The target was a bacterial UPF0175 family protein.

Target sequence: MLVQLQVPDDIAAKLAEKWTDLPRCALEALAVDAYREGVLTAYEVQRMLGLSSRWKTEEFLKRSGAELRYTESDLREDAATLRRALSR

Starting minibinder: SEFSPEELLELLEKILDRVEAAVKALVEGDAGFDPEEMMIVMEMMMIISELLERLAEGPEEEDESFAKELKEIQEELKELIEELEEEAEEEQ

Folding the sequences together gives this model.
């Protein structure tokens, strides 16, 4: 689905002074907000933004100030804990 | 070992609870789930199953409270595996 946004010219100019790719910035802001509200999972954010991995998605969300849930790093750490317990 | 039987059982329960939450989040995605995460989760469940079997063979199985908790976790794991197998079939 294509979403079109109109921003008053003077306001758009102010935003463009700070961000070079406004459509991308808007898409990212929407994804972050949807994640914070629980509307989207991290995997859906990855697909929406076209990010190449779950790790890059987690980095994006962390850098955007979103509270991360059970992450891939957490999952891999738990897996490592289980492997250590098994090897005994 | 590094853990007492009670400590290991508590550890397994906590990890399984986190895994269950992660599985539900992955499955609830309208476009499917992350295959790499699913592979890790399936491996984790197999390890949990093996560790639970080791606990079932140990002397602590004679403790009625321990045995009951162990059985409940084994049933929870079995149900989760069945859910994942059904989801994997739908993705094919």
């Amino acid at each position: 689905m294509l979403v079109q946004l109109q921003v008053p010219d003077d306001i758009a100019a102010k935003l463009a002074e700070k961000w070079t790719d406004l459509p991308r910035c808007a898409l990212e802001a929407l994804a972050v907000d949807a994640y914070r509200e629980g509307v989207l999972t991290a995997y859906e954010v990855q697909r929406m933004l076209g990010l190449s991995s779950r790790w890059k998605t987690e980095e994006f969300l962390k850098r955007s100030g979103a509270e991360l849930r059970y992450t891939e790093s957490d999952l891999r750490e738990d897996a490592a804990t289980l492997r250590r317990a098994l090897s005994r | 070992s590094e853990f007492s039987p009670e400590e290991l059982l508590e550890l397994l329960e906590k990890i399984l609870d986190r895994v269950e939450a992660a599985v539900k989040a992955l499955v609830e995605g309208d476009a499917g789930f992350d295959p790499e995460e699913m592979m890790i989760v399936m491996e984790m469940m197999m390890i949990i199953s093996e560790l639970l079997e080791r606990l079932a063979e140990g002397p602590e199985e004679e403790d009625e409270s321990f045995a009951k908790e162990l059985k409940e976790i084994q049933e929870e794991l079995k149900e989760l595996i069945e859910e994942l197998e059904e989801e994997a079939e739908e993705e094919q």

All structures and effects on binding here were computed predictions, not measurements.

## Trial 1: E72Y

Scoring E72Y suggested better binding than the starting design. On binder helix 3, E72 had made no lasting contact, whereas Y72 lay against target Y43, Q46 and R54. The aromatic ring probably supplied packing surface that glutamate lacked. This variant became the baseline.

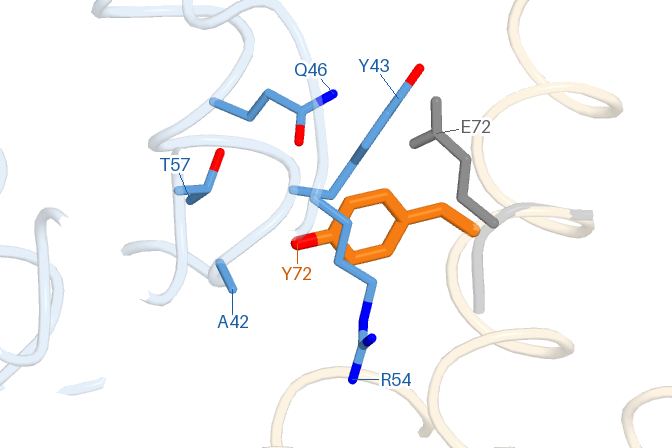
E72Y near target A42, Y43, Q46, R54 and T57 (blue), with the old side chain (gray) overlaid on the pose of the new one (orange). The close-ups each come from a single predicted structure, whose polar contacts are dashed; the text counts only contacts that most of the models share.

## Trial 2: D17S

The D17S variant was predicted to bind far less avidly than the baseline. On binder helix 1, D17 had hydrogen-bonded to the backbone of target A42, while S17 only grazed target Y35 and A42. Serine was presumably too short to replace the carboxylate, and D17 stayed.

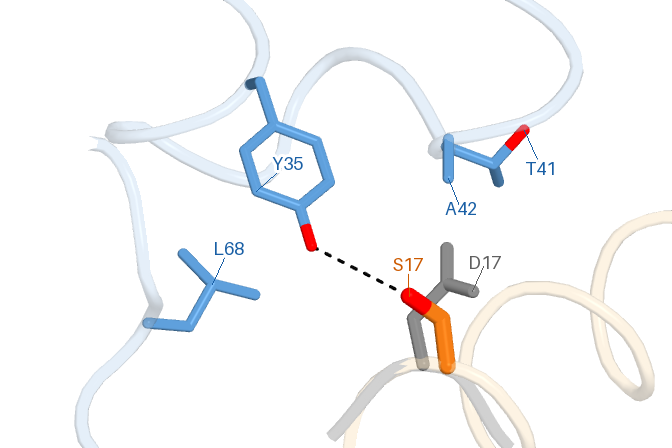
D17S with target Y35, T41, A42 and L68.

## Trial 3: I15P/E43K

Introducing I15P/E43K decreased the predicted affinity. Binder P15 kept isoleucine's contacts with target D78 and L82, but the replacement of E43 on helix 2 removed a salt bridge to target R83, and the pose shifted. Either proline's disruption of helix 1 or the charge reversal could have been responsible. Neither was kept.

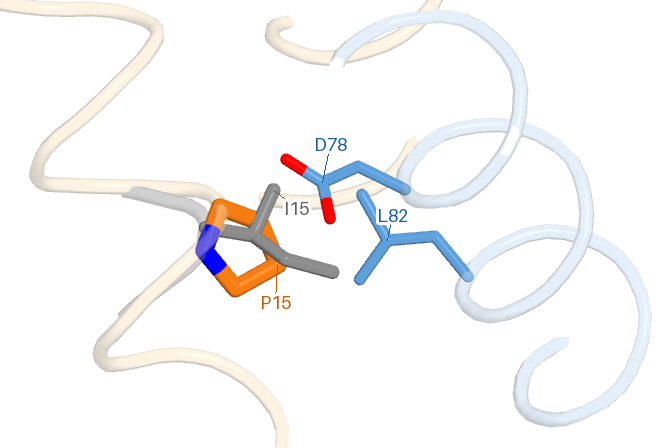
I15P beside target D78 and L82.

## Trial 4: I40L/S65E

The computed verdict on I40L/S65E was beneficial. On binder helix 2, I40 had rested against target L75 and R76, while L40 only brushed target R76, A79 and R83. On helix 3, E65 traded serine's faint contact with target Y43 for a salt bridge to target R47. Binder A21 and A22 also gained contacts with target Y70. Both replacements entered the baseline, their separate contributions unresolved.

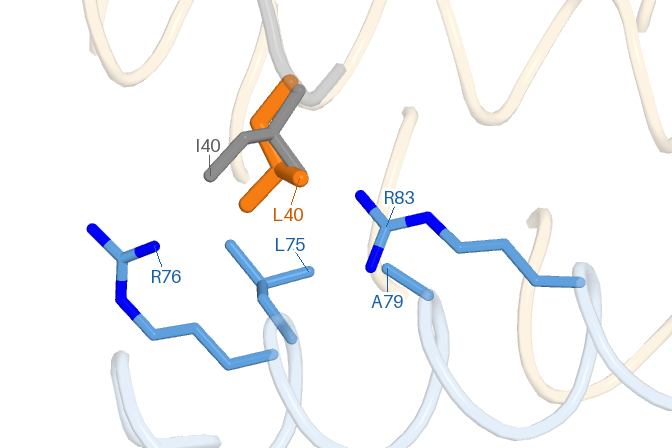
I40L among target L75, R76, A79 and R83.

## Trial 5: E28K

With E28K installed, the design was expected to be a superior binder. Neither side chain at this helix 1 position held a contact with the target, so the contacts did not explain the gain. E28K was carried forward.

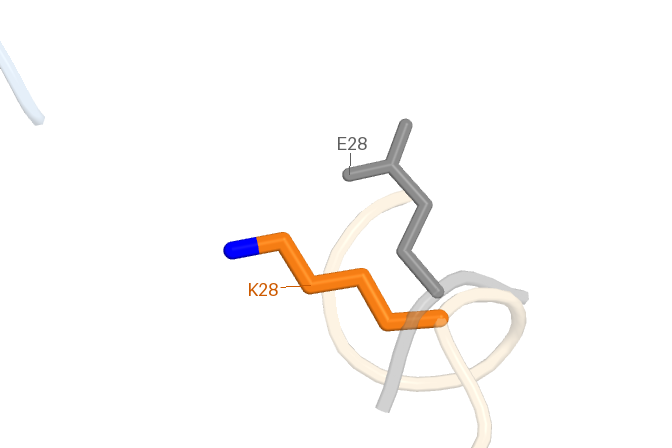
E28K, with no target residue near enough to draw.

## Trial 6: E13R

The E13R variant's affinity was estimated to be far lower than the baseline's. On binder helix 1, E13 had hydrogen-bonded to target T41 and packed against both it and target Y43. R13 kept only the tyrosine contact, suggesting that this site favored a hydrogen-bond acceptor. The replacement was dropped.

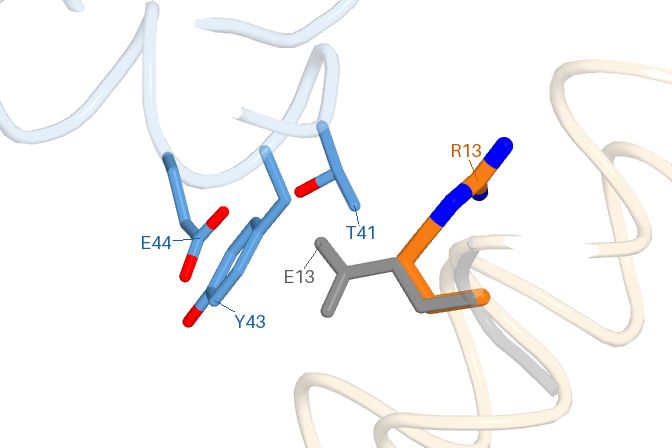
E13R with target T41, Y43 and E44.

## Trial 7: A22I/K68R

Modelling A22I/K68R suggested much poorer binding. On binder helix 1, A22 had nestled against target Y70 and L75, with a backbone hydrogen bond to the tyrosine. I22 retained only the tyrosine packing. On helix 3, K68 and R68 alike scarcely reached target Y43. Crowding by branched isoleucine seemed the likelier cause, though it was not tested alone. The baseline stood.

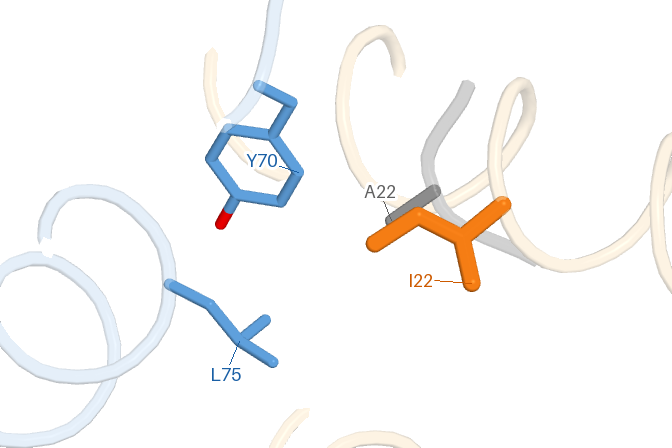
A22I beside target Y70 and L75.

## Trial 8: A21K

The A21K variant was expected to bind much less avidly than the baseline. On binder helix 1, A21 had fitted against target loop residues L68 and Y70. K21 lost both and merely skimmed target Y35, while binder D17 lost its bond to target A42. The long, charged lysine apparently did not fit and was discarded.

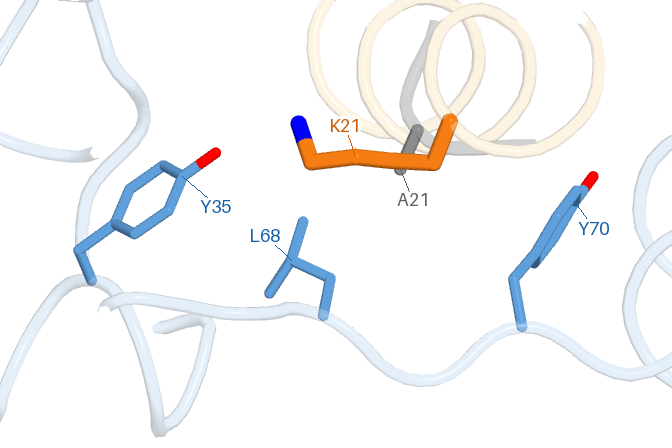
A21K with target Y35, L68 and Y70.

## Trial 9: L11M/D17S

Introducing L11M/D17S into helix 1 sharply decreased the modelled affinity. Binder M11 met target T81 as leucine had, but S17 gave up aspartate's packing with target T41 and its bond to the target A42 backbone. Since D17S alone had been very costly, it probably accounted for this result too. Both replacements were set aside.

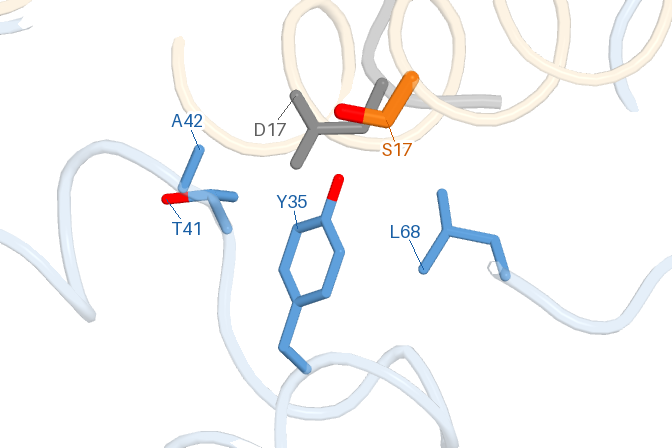
D17S in the double variant, near target Y35, T41, A42 and L68.

## Trial 10: A21V/K24M

For A21V/K24M, the predicted effect was detrimental. Binder V21 still touched target L68 and Y70, but neighboring A22 lost its backbone bond to that tyrosine. Further along helix 1, M24 lacked lysine's marginal contact with target E58. Valine's bulk or the lost positive charge might have mattered, and the pair was not adopted.

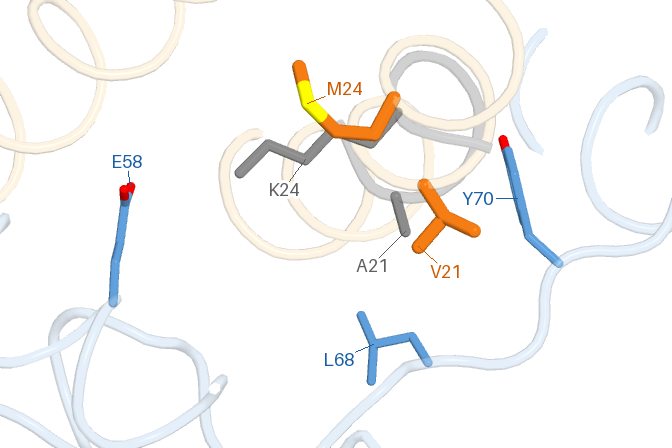
A21V/K24M with target E58, L68 and Y70.

## Trial 11: R18E

With R18E in place, the design was predicted to be a far inferior binder. On binder helix 1, R18 had formed a salt bridge with target D78 and lain along target L68 and Y70. E18 lost these interactions and put a negative charge beside target D74 and D78, presumably turning attraction into repulsion. R18 was retained.

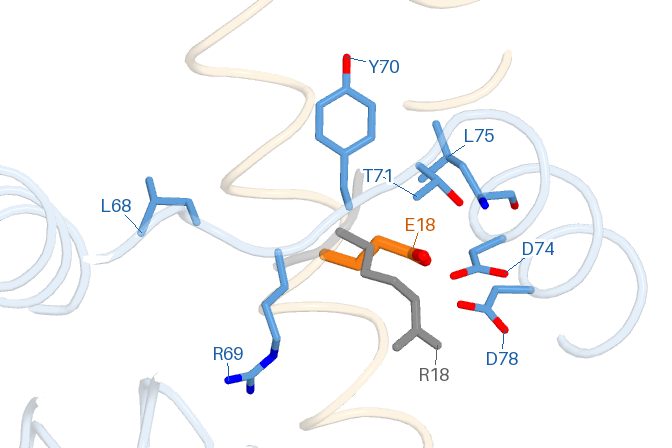
R18E among target L68, R69, Y70, T71, D74, L75 and D78.

## Trial 12: A25F/E79K

The estimated affinity of A25F/E79K fell far below the baseline's. On binder helix 1, F25 hardly engaged target Y70, much like alanine. On helix 3, E79 had formed a salt bridge with target R54, whereas K79 found no stable partner. Charge reversal was a plausible cause, but binder A22 also lost its backbone bond, so phenylalanine's bulk could not be excluded. Neither replacement was kept.

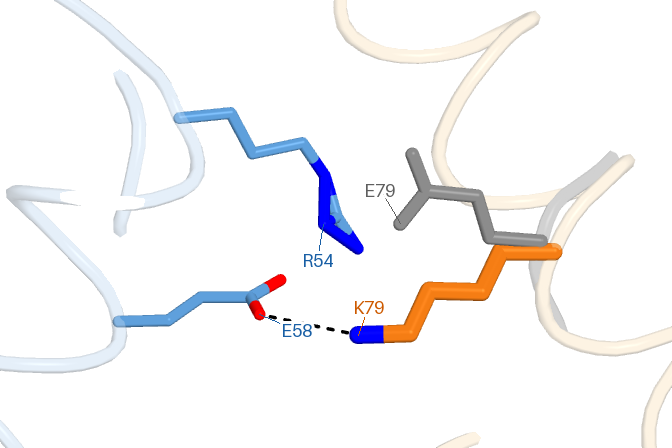
E79K with target R54 and E58.

## Trial 13: K14N

Scoring K14N pointed to poorer binding. On binder helix 1, K14 had only brushed target T41, while N14 packed against it. The closer contact did not account for the decline, and K14 remained.

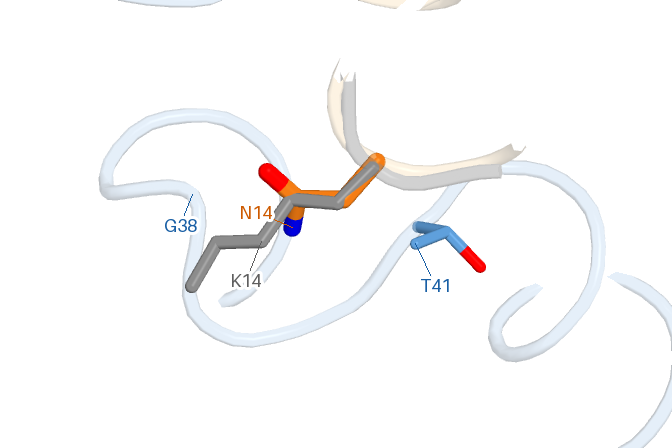
K14N near target G38 and T41.

## Trial 14: L12W

The L12W variant was predicted to bind less avidly than the baseline. On binder helix 1, L12 had just reached target L82, whereas W12 pressed against target L82 and A85. However, binder F3 and L11 both lost contact with target T81. The large ring may have displaced existing packing, and it was dropped.

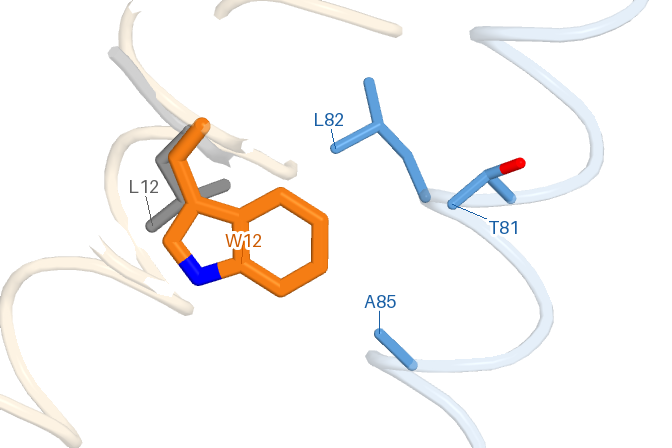
L12W with target T81, L82 and A85.

## Trial 15: E13D

Introducing E13D increased the computed affinity. Binder D13 preserved glutamate's hydrogen bond and packing with target T41 but no longer touched target Y43. The shorter acid may have made the same bond at less cost in flexibility, consistent with the acceptor preference inferred from E13R. E13D joined the baseline.

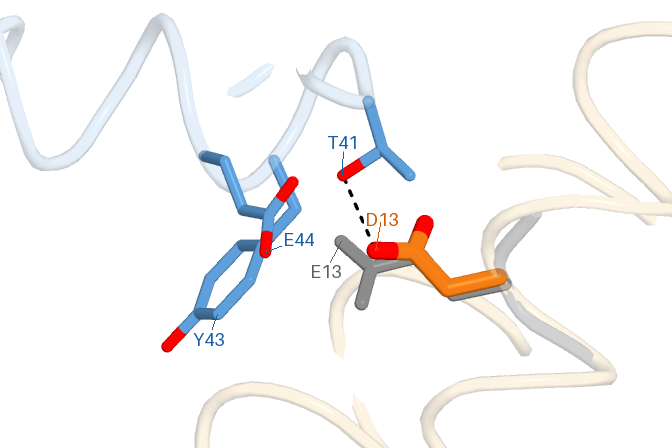
E13D beside target T41, Y43 and E44.

## Trial 16: K24R

The computed verdict on K24R was inconsequential. Binder K24 had no persistent contact in this baseline, while R24 formed a salt bridge with target E58. The cost of desolvating and ordering the pair may have offset its attraction. The baseline was left unchanged.

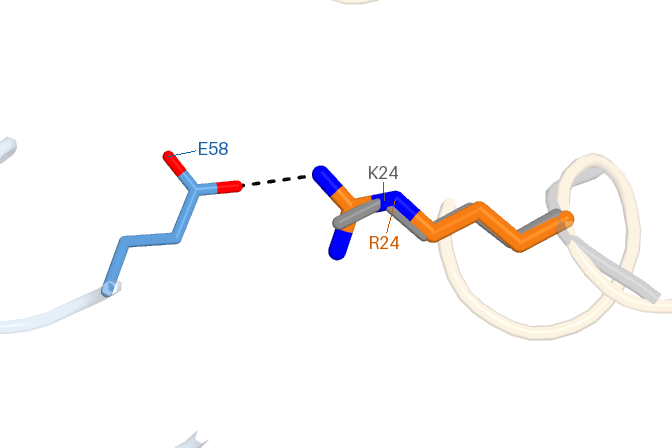
K24R with target E58.

## Final design and target preferences

The best design carried E13D/E28K/I40L/S65E/E72Y. It had a confidently modelled interface and was predicted to bind far better than the start.

Final sequence: SEFSPEELLELLDKILDRVEAAVKALVKGDAGFDPEEMMLVMEMMMIISELLERLAEGPEEEDEEFAKELKYIQEELKELIEELEEEAEEEQ

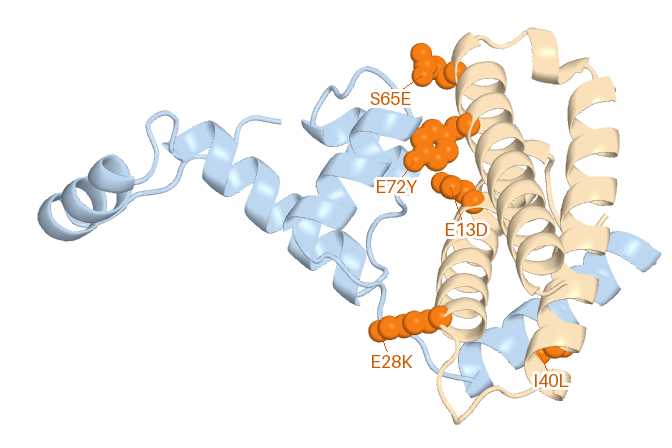
The final complex, with the target pale blue, the binder pale orange and the side chains changed from the start as orange spheres.

On binder helix 1, the predictions favored aspartates at 13 and 17 for hydrogen bonds to target T41 and A42, arginine at 18 opposite target D78, and small alanines at 21 and 22 against target Y70. On helix 3, they favored tyrosine at 72 against target Y43, Q46 and R54 and, less certainly, an acid at 79 facing that arginine.

Binder L11, I15, M44, I47, I48 and L51 formed a hydrophobic face along the target helix from D78 to L86, flanked by binder E43 paired with target R83, although most of this face went untested. Binder K28 was favored without a direct contact, and L40 and E65 were assessed only as a pair.

The predictions argued against reversing the charges at binder positions 13 and 18, and against serine at 17, lysine at 21, asparagine at 14 or tryptophan at 12. Paired trials also cast doubt on proline at 15, branched residues at 21 or 22, and lysine at 43 or 79. An added contact alone did not reliably improve predicted binding.